The chemical problem at this site on a bacterial DUF3703 domain-containing protein was to cover a largely nonpolar, mostly helical surface while accommodating the positively charged arginines beside it. The effects on binding described here are predictions, obtained by scoring modelled interfaces, and neither they nor the structures were measured.

Target sequence: MRMELQKAIDQAFAQALLELQARRASEALVWLERAHILSQRRPLLHARSHWLMLRAGWQLGDGREVLGQMPRMVAALLFSRLWVPSGNTGRARVSALRPMPISEELRRLLE

Starting minibinder, 63 residues: SREKFMFLVGKIIEATIGHLARVASIIKNGKDEDKTLEQLHQALVDYYEKAEEIDDLADELLQ

The predicted pose of the binder on its target:
């Protein structure tokens, strides 16, 4: 993996964890969407992004987010190497199959 | 409510168990790589569609 991409992934997760620790779940989700987009092809990191989104949903009292993240974690562990929709944010209210536009910044990190 | 939330968790668990069983069956019985991959892809699509149905039900039940 490219060092620049790995650093961006690590930073997004680190910021998300800081926001969760501070009880700022909405801000954590912004960082987790970034982490998800960058790590979709890495089964363990992809599943970790969904686990942390589940935790953010729990802090918000958002049952749909919590429930929707459970099947996404399972699919991430099984299929991240096979089929991922490019640019998908990973949020429960977004179809798990929907490809989404990727910002120029993130595109350059992904190639 | 708590009862409605736990009901939905149960629906997700049931769907997940069924999905895993289906994936295992496809792999065990697979003889043609391209056909096996097609079947696995359809299983993933079907699982996500079921998950979306449960999510939509959550919007109705949990407000």
């Amino acid at each position: 993996m490219r060092m620049e991409l790995q650093k961006a992934i690590d930073q997004a997760f680190a910021q998300a964890l800081l926001e969760l620790q501070a009880r700022r779940a909405s801000e954590a989700l912004v960082w987790l969407e970034r982490a998800h987009i960058l790590s979709q092809r890495r089964p363990l990191l992809h599943a970790r992004s969904h686990w942390l989104m589940l935790r953010a949903g729990w802090q918000l009292g958002d049952g749909r987010e919590v429930l929707g993240q459970m099947p996404r974690m399972v699919a991430a562990l099984l299929f991240s190497r096979l089929w991922v929709p490019s640019g998908n944010t990973g949020r429960a209210r977004v179809s798990a199959l929907r490809p989404m536009p990727i910002s120029e910044e993130l595109r350059r990190l992904l190639e | 409510s708590r009862e409605k939330f736990m009901f939905l968790v149960g629906k997700i668990i049931e769907a997940t168990i069924g999905h895993l069983a289906r994936v295992a069956s496809i792999i065990k019985n697979g003889k043609d790589e391209d056909k096996t991959l097609e079947q696995l892809h359809q299983a993933l699509v079907d699982y996500y569609e079921k998950a979306e149905e449960i999510d939509d039900l959550a919007d109705e039940l949990l407000q």

The binder's first helix lay along the target's Val66, Leu67, Met70, Val74 and Phe79. Its second helix reached Pro71, Ala75, Phe79 and the loop residues Trp83, Ala96 and Leu97, and its aspartates paired with the target's Arg64 and Arg72. Each round mutated the best binder so far, the incumbent, and was compared with it.

Round 1 introduced Phe5Leu/Val9Leu, which was predicted to impair binding. In the first helix, Phe5 had rested on the target's Val66 and Leu67, while Val9 only grazed Leu67 and Met70. The mutant could not be placed reliably, so losing the broad aromatic face and crowding position 9 both remained possible causes.

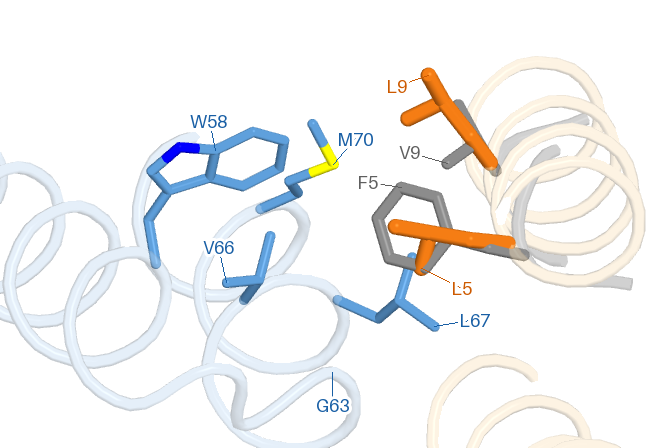
Phe5Leu/Val9Leu beside the target's Val66, Leu67 and Met70, with old side chains gray, new ones orange and target residues blue. Dashes in these pictures mark polar contacts in a single prediction; the discussion ignores those that don't recur across predictions.

Leu44Ala, in round 2, was inferior by the score. This second-helix leucine had packed against the target's Phe79, and the alanine version gave no trustworthy model of the complex. A methyl group was probably too short to cover the ring.

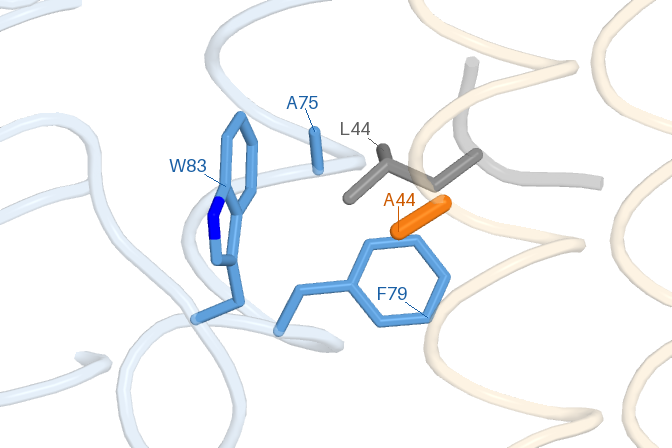
Leu44Ala with the target's Ala75, Phe79 and Trp83.

With His41Lys/Ala51Ser in round 3, predicted affinity was far higher, and the pair was kept. Both second-helix positions held their partners, Lys41 on the target's Trp83 and Ser51 on Pro71. The binder's Ile12 also reached Pro71, while Leu40 left Trp83 and the salt bridges from Asp55 to Arg72 and Asp56 to Arg64 disappeared. Lysine's long, charged side chain can suit a tryptophan face, but the contacts did not explain so large a gain, and neither mutation was tested alone.

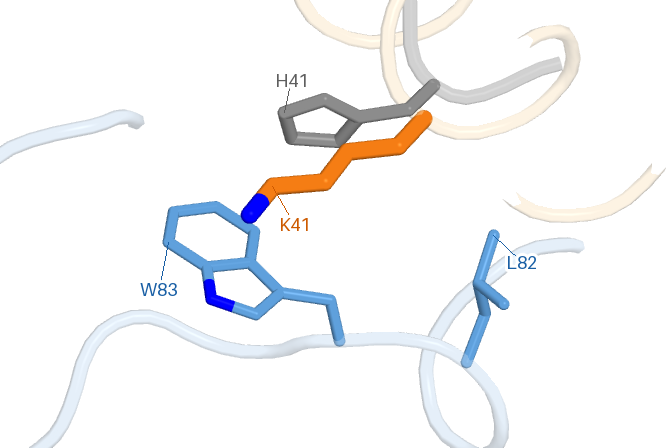
His41Lys near the target's Leu82 and Trp83.

Round 4 tried Phe5Met/Asp59Glu, a much poorer predicted binder. Phe5 had covered the target's Val66 and Leu67, and Asp59 had formed a salt bridge with Arg64. Both replacements preserved the general chemistry but added flexibility, and no dependable pose emerged. The ring at position 5 may have mattered, although again it was not changed alone.

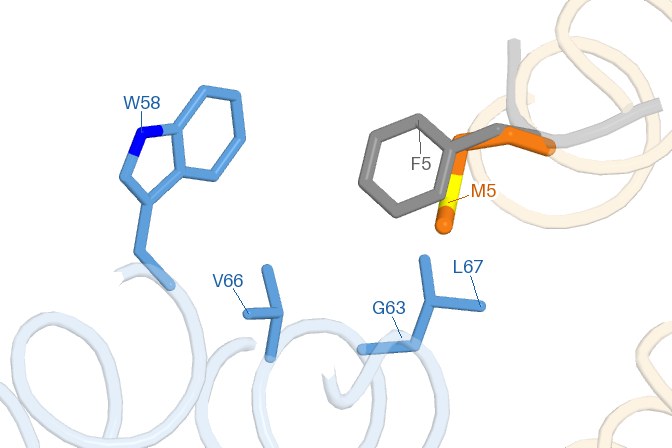
Phe5Met with the target's Trp58, Gly63, Val66 and Leu67.

His19Arg/Tyr47Gln followed in round 5 and was predicted to bind far more weakly. The binder's His19 had lain against the target's Phe79, and Tyr47 against Pro71 and Val74. Flexible polar chains plausibly covered this nonpolar stretch less well than rings, but the binder's placement was too uncertain to show it.

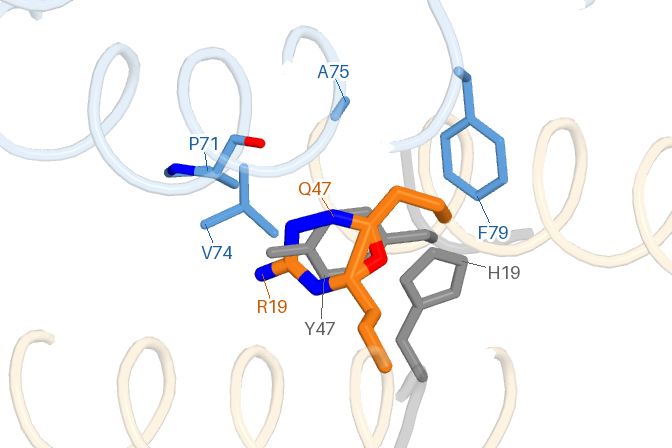
Tyr47Gln and His19Arg with the target's Pro71, Val74, Ala75 and Phe79.

In round 6, Asp55Leu was predicted to improve binding and joined the incumbent. Asp55, late in the second helix, had touched the target's Arg64 without a salt bridge. Leucine packed on Arg64, Leu67 and Gly68 and made a backbone hydrogen bond to Arg64, while the binder's Glu52 and Asp56 formed salt bridges with that arginine. Asp59 lost its packing on Arg64, and Leu62 left Gly63. Position 55 seemed better used for covering the surface, with charge pairing left to its neighbors.

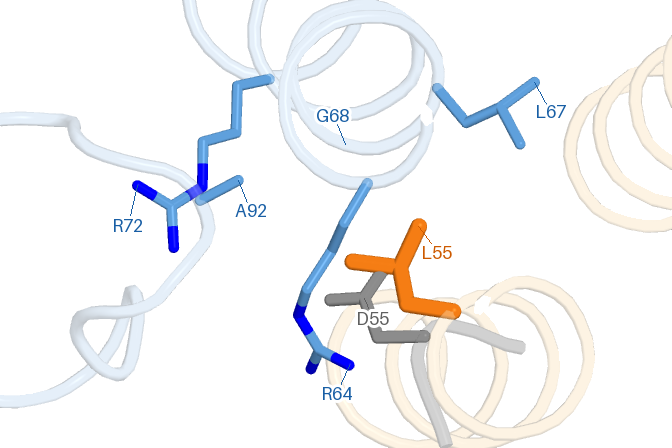
Asp55Leu among the target's Arg64, Leu67, Gly68 and Arg72.

Round 7 brought Leu20Val/Val45Trp, for which predicted affinity was much lower. Shortening first-helix position 20 removed its marginal contact with the target's Val74 and Leu78. Trp45 met only Leu97, as valine had, and the binder's Leu37 gained Trp83. The indole may have been too bulky beside the target loop, but the contacts gave no clear cause.

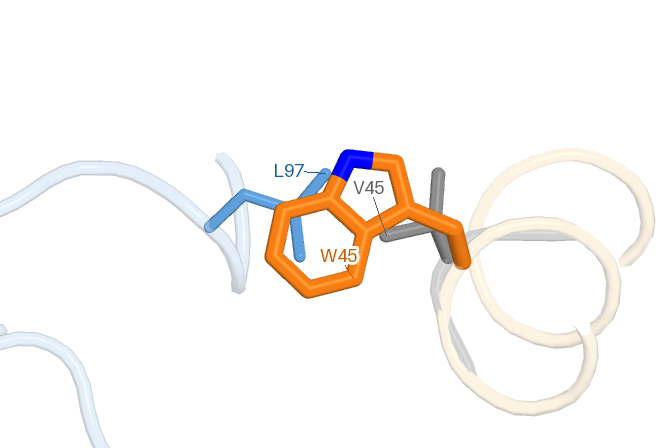
Val45Trp next to the target's Leu97.

Gly10Tyr/Tyr48Phe, in round 8, scored about level with the incumbent and was not adopted. Position 10 had no lasting target contact with either residue. In the second helix, Phe48 retained tyrosine's packing on the target's Ala75, Ala96 and Leu97 and added Arg72.

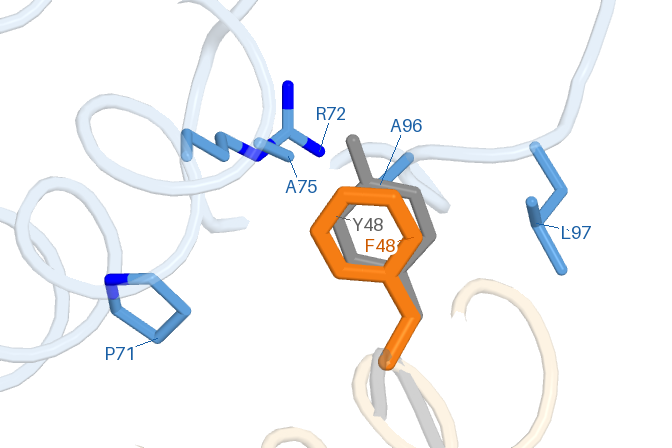
Tyr48Phe with the target's Arg72, Ala75, Ala96 and Leu97.

Round 9 tested Tyr48Phe alone, and predicted binding was essentially unchanged. The ring made the same contacts as in round 8, suggesting that the hydroxyl was dispensable and that touching the target's Arg72 added little. Tyrosine stayed.

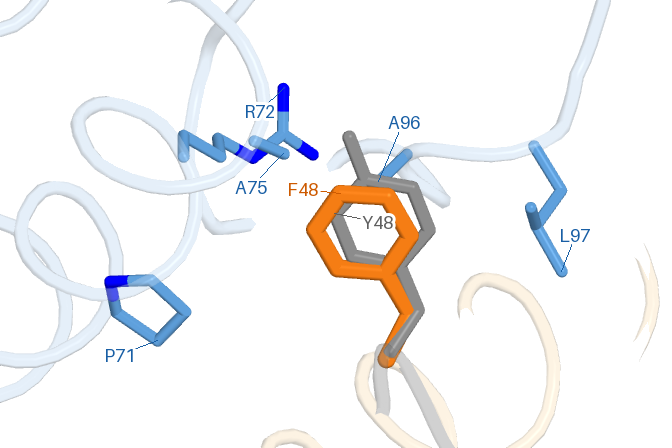
Tyr48Phe amid the target's Pro71, Arg72, Ala75, Ala96 and Leu97.

Leu40Trp/Ala58Met in round 10 was far inferior by the score. Both second-helix residues had only skimmed the target. Trp40 now packed on its Phe79 and Leu82, and Met58 on Gly63, Arg64 and Leu67. In the first helix, however, Phe5 traded Trp58 for Gly63, and Ile12 lost Leu67 as Val9 gained it. The added bulk may have shifted the binder out of a better fit.

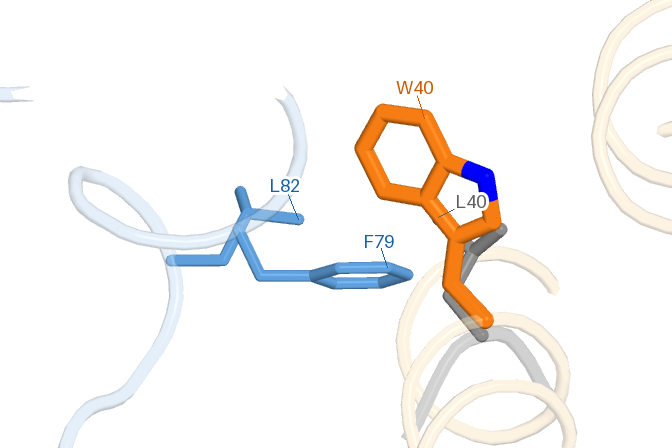
Leu40Trp beside the target's Phe79 and Leu82.

After Glu52Gln/Asp56Asn in round 11, the binder was predicted to bind more weakly. Both acids had formed salt bridges with the target's Arg64, which the neutral amides scarcely reached. Renewed packing of the binder's Asp59 on Arg64 and Leu62 on Gly63 apparently did not compensate. Since the shapes changed little, lost charge was the likely cause.

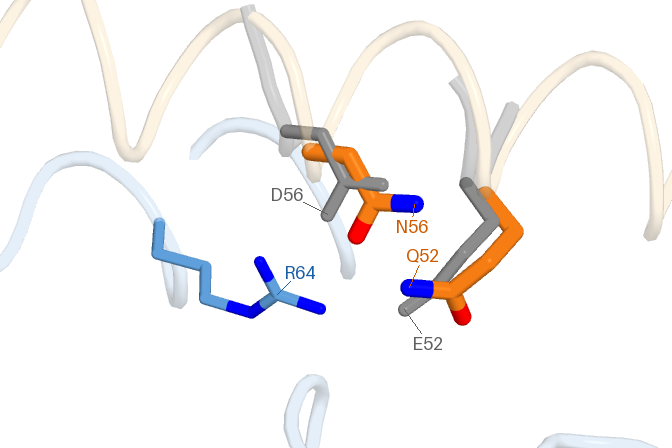
Glu52Gln/Asp56Asn around the target's Arg64.

Asp34Glu, in round 12, made no appreciable difference to the score and was not retained. Neither acid at this second-helix position stayed in touch with the target, so the extra length presumably had nothing to act on.

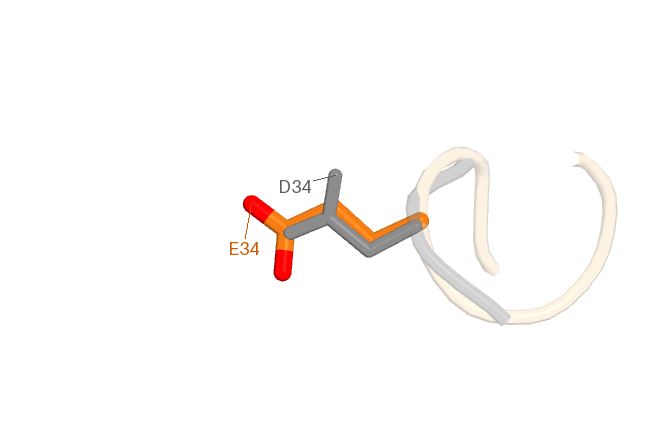
Asp34Glu, with no target residue near enough to draw.

Round 13 combined Ile12Gln/Val23Phe, producing a better predicted binder and a new incumbent. Ile12 had packed on the target's Leu67 and Met70, and glutamine kept both, reached Pro71 and hydrogen-bonded to the Leu67 backbone. Further along the first helix, Phe23 extended valine's contact with Phe79 to Leu78. The binder's Val9 gained Leu67, while Thr16 and His19 lost their packing on Val74 and Phe79, respectively. Either the amide or the larger ring could have supplied the gain.

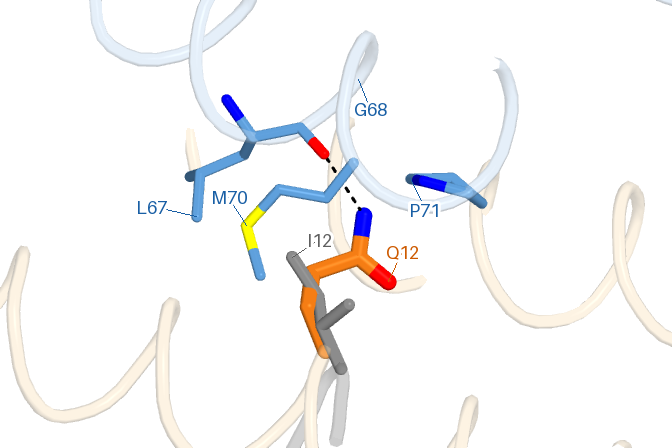
Ile12Gln with the target's Leu67, Gly68, Met70 and Pro71.

For Gln12Glu/Asp56Trp in round 14, predicted affinity was about the same, and the incumbent stood. Glu12, lacking the amide donor, lost the hydrogen bond and packing with the target's Leu67 but kept Met70 and Pro71. Trp56 gave up the salt bridge and only brushed Arg64. Unless the mutations offset each other in some unseen way, neither polar interaction was essential.

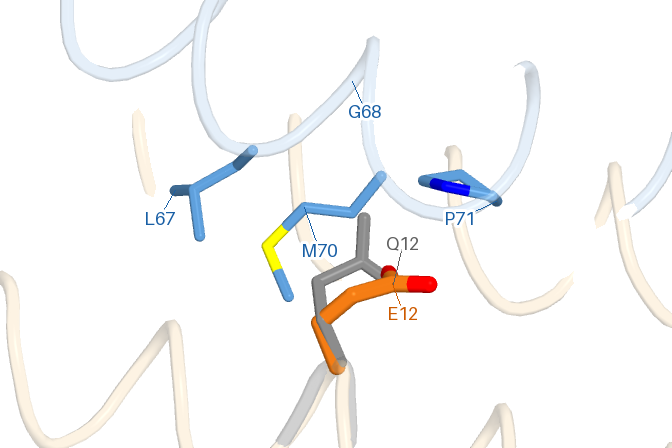
Gln12Glu near the target's Leu67, Met70 and Pro71.

Leu37Ile/Tyr48Phe, in round 15, was neither superior nor inferior by the score and was set aside. Early in the second helix, Ile37 firmed up leucine's faint contact with the target's Leu82. Phe48 added Pro71 and Arg72 to tyrosine's partners. Once more, extra contacts brought no predicted benefit.

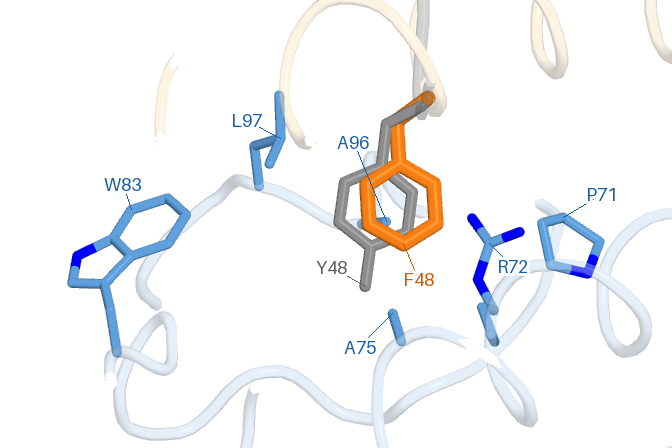
Tyr48Phe with the target's Pro71, Arg72, Ala75, Trp83, Ala96 and Leu97.

Round 16 made Thr16Tyr, which was predicted to weaken binding. The first-helix threonine had hardly touched the target's Val74. Tyrosine packed on Met70 and Pro71, which the binder's Gln12 then lost, and Val9 left Leu67. Although Tyr47 gained a hydrogen bond to the Pro71 backbone, the new ring seemed to displace useful packing.

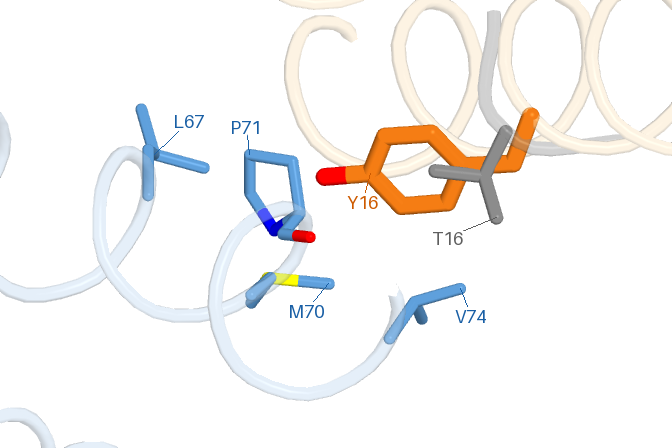
Thr16Tyr with the target's Leu67, Met70, Pro71 and Val74.

With Leu44Asn/Leu55Gln in round 17, predicted affinity fell sharply. Asn44 still met the target's Phe79, and Gln55 kept leucine's packing on Arg64, Leu67 and Gly68 and its backbone hydrogen bond. The binder's Val9 and Gln12 lost Leu67 and Lys41 lost Trp83, while Thr16 regained Val74 and Asp59 packed on Arg64 again. Burying amides against nonpolar groups probably cost hydration without repaying it, though the two effects were not separated.

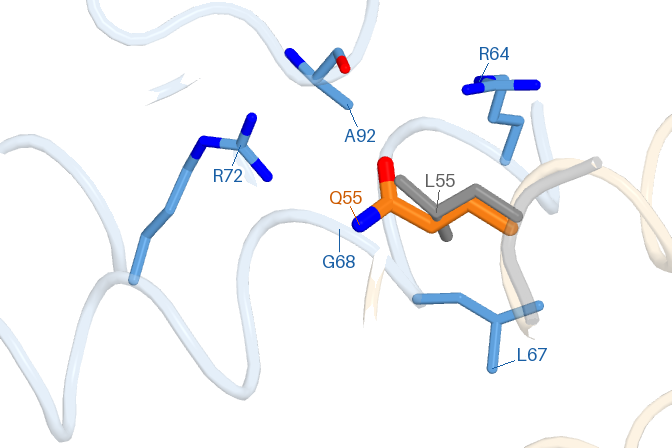
Leu55Gln with the target's Arg64, Leu67, Gly68 and Arg72.

The best design overall came from round 13 and carried Ile12Gln/Val23Phe/His41Lys/Ala51Ser/Asp55Leu. It was far superior to the start by the score, and its interface was modelled with confidence.

Final sequence: SREKFMFLVGKQIEATIGHLARFASIIKNGKDEDKTLEQLKQALVDYYEKSEEILDLADELLQ

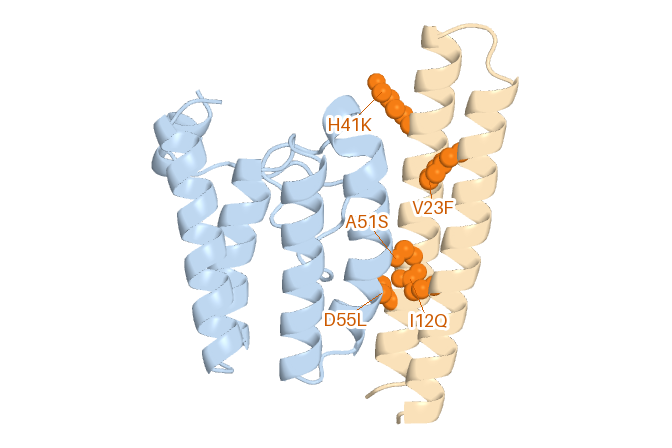
The final complex, with the target pale blue, the binder pale orange and side chains that differ from the start as orange spheres.

Overall, the predictions favored well-fitted nonpolar coverage with acids around the target's Arg64. The clearest evidence, from single mutations, supported leucine at binder position 44 against Phe79, leucine at 55 against Arg64, Leu67 and Gly68, and either tyrosine or phenylalanine at 48 against Ala75, Ala96 and Leu97. Paired mutations gave less certain support to rings at 5 over Val66 and Leu67, at 23 over Leu78 and Phe79, and at 47 over Pro71 and Val74. They also favored Lys41 on Trp83 together with Ser51 on Pro71, while position 12 accepted glutamine or glutamate. Glu52, Asp56 and Asp59 supplied the charge facing Arg64, with Asp56 apparently replaceable while the others remained.

The predictions disfavored shrinking position 44, making 44 and 55 polar together, neutralizing 52 and 56 together, and placing tyrosine at 16. Pairs that put tryptophan at 40 or 45 also scored poorly, so added bulk was no reliable route to tighter predicted binding, even where it touched more of the target.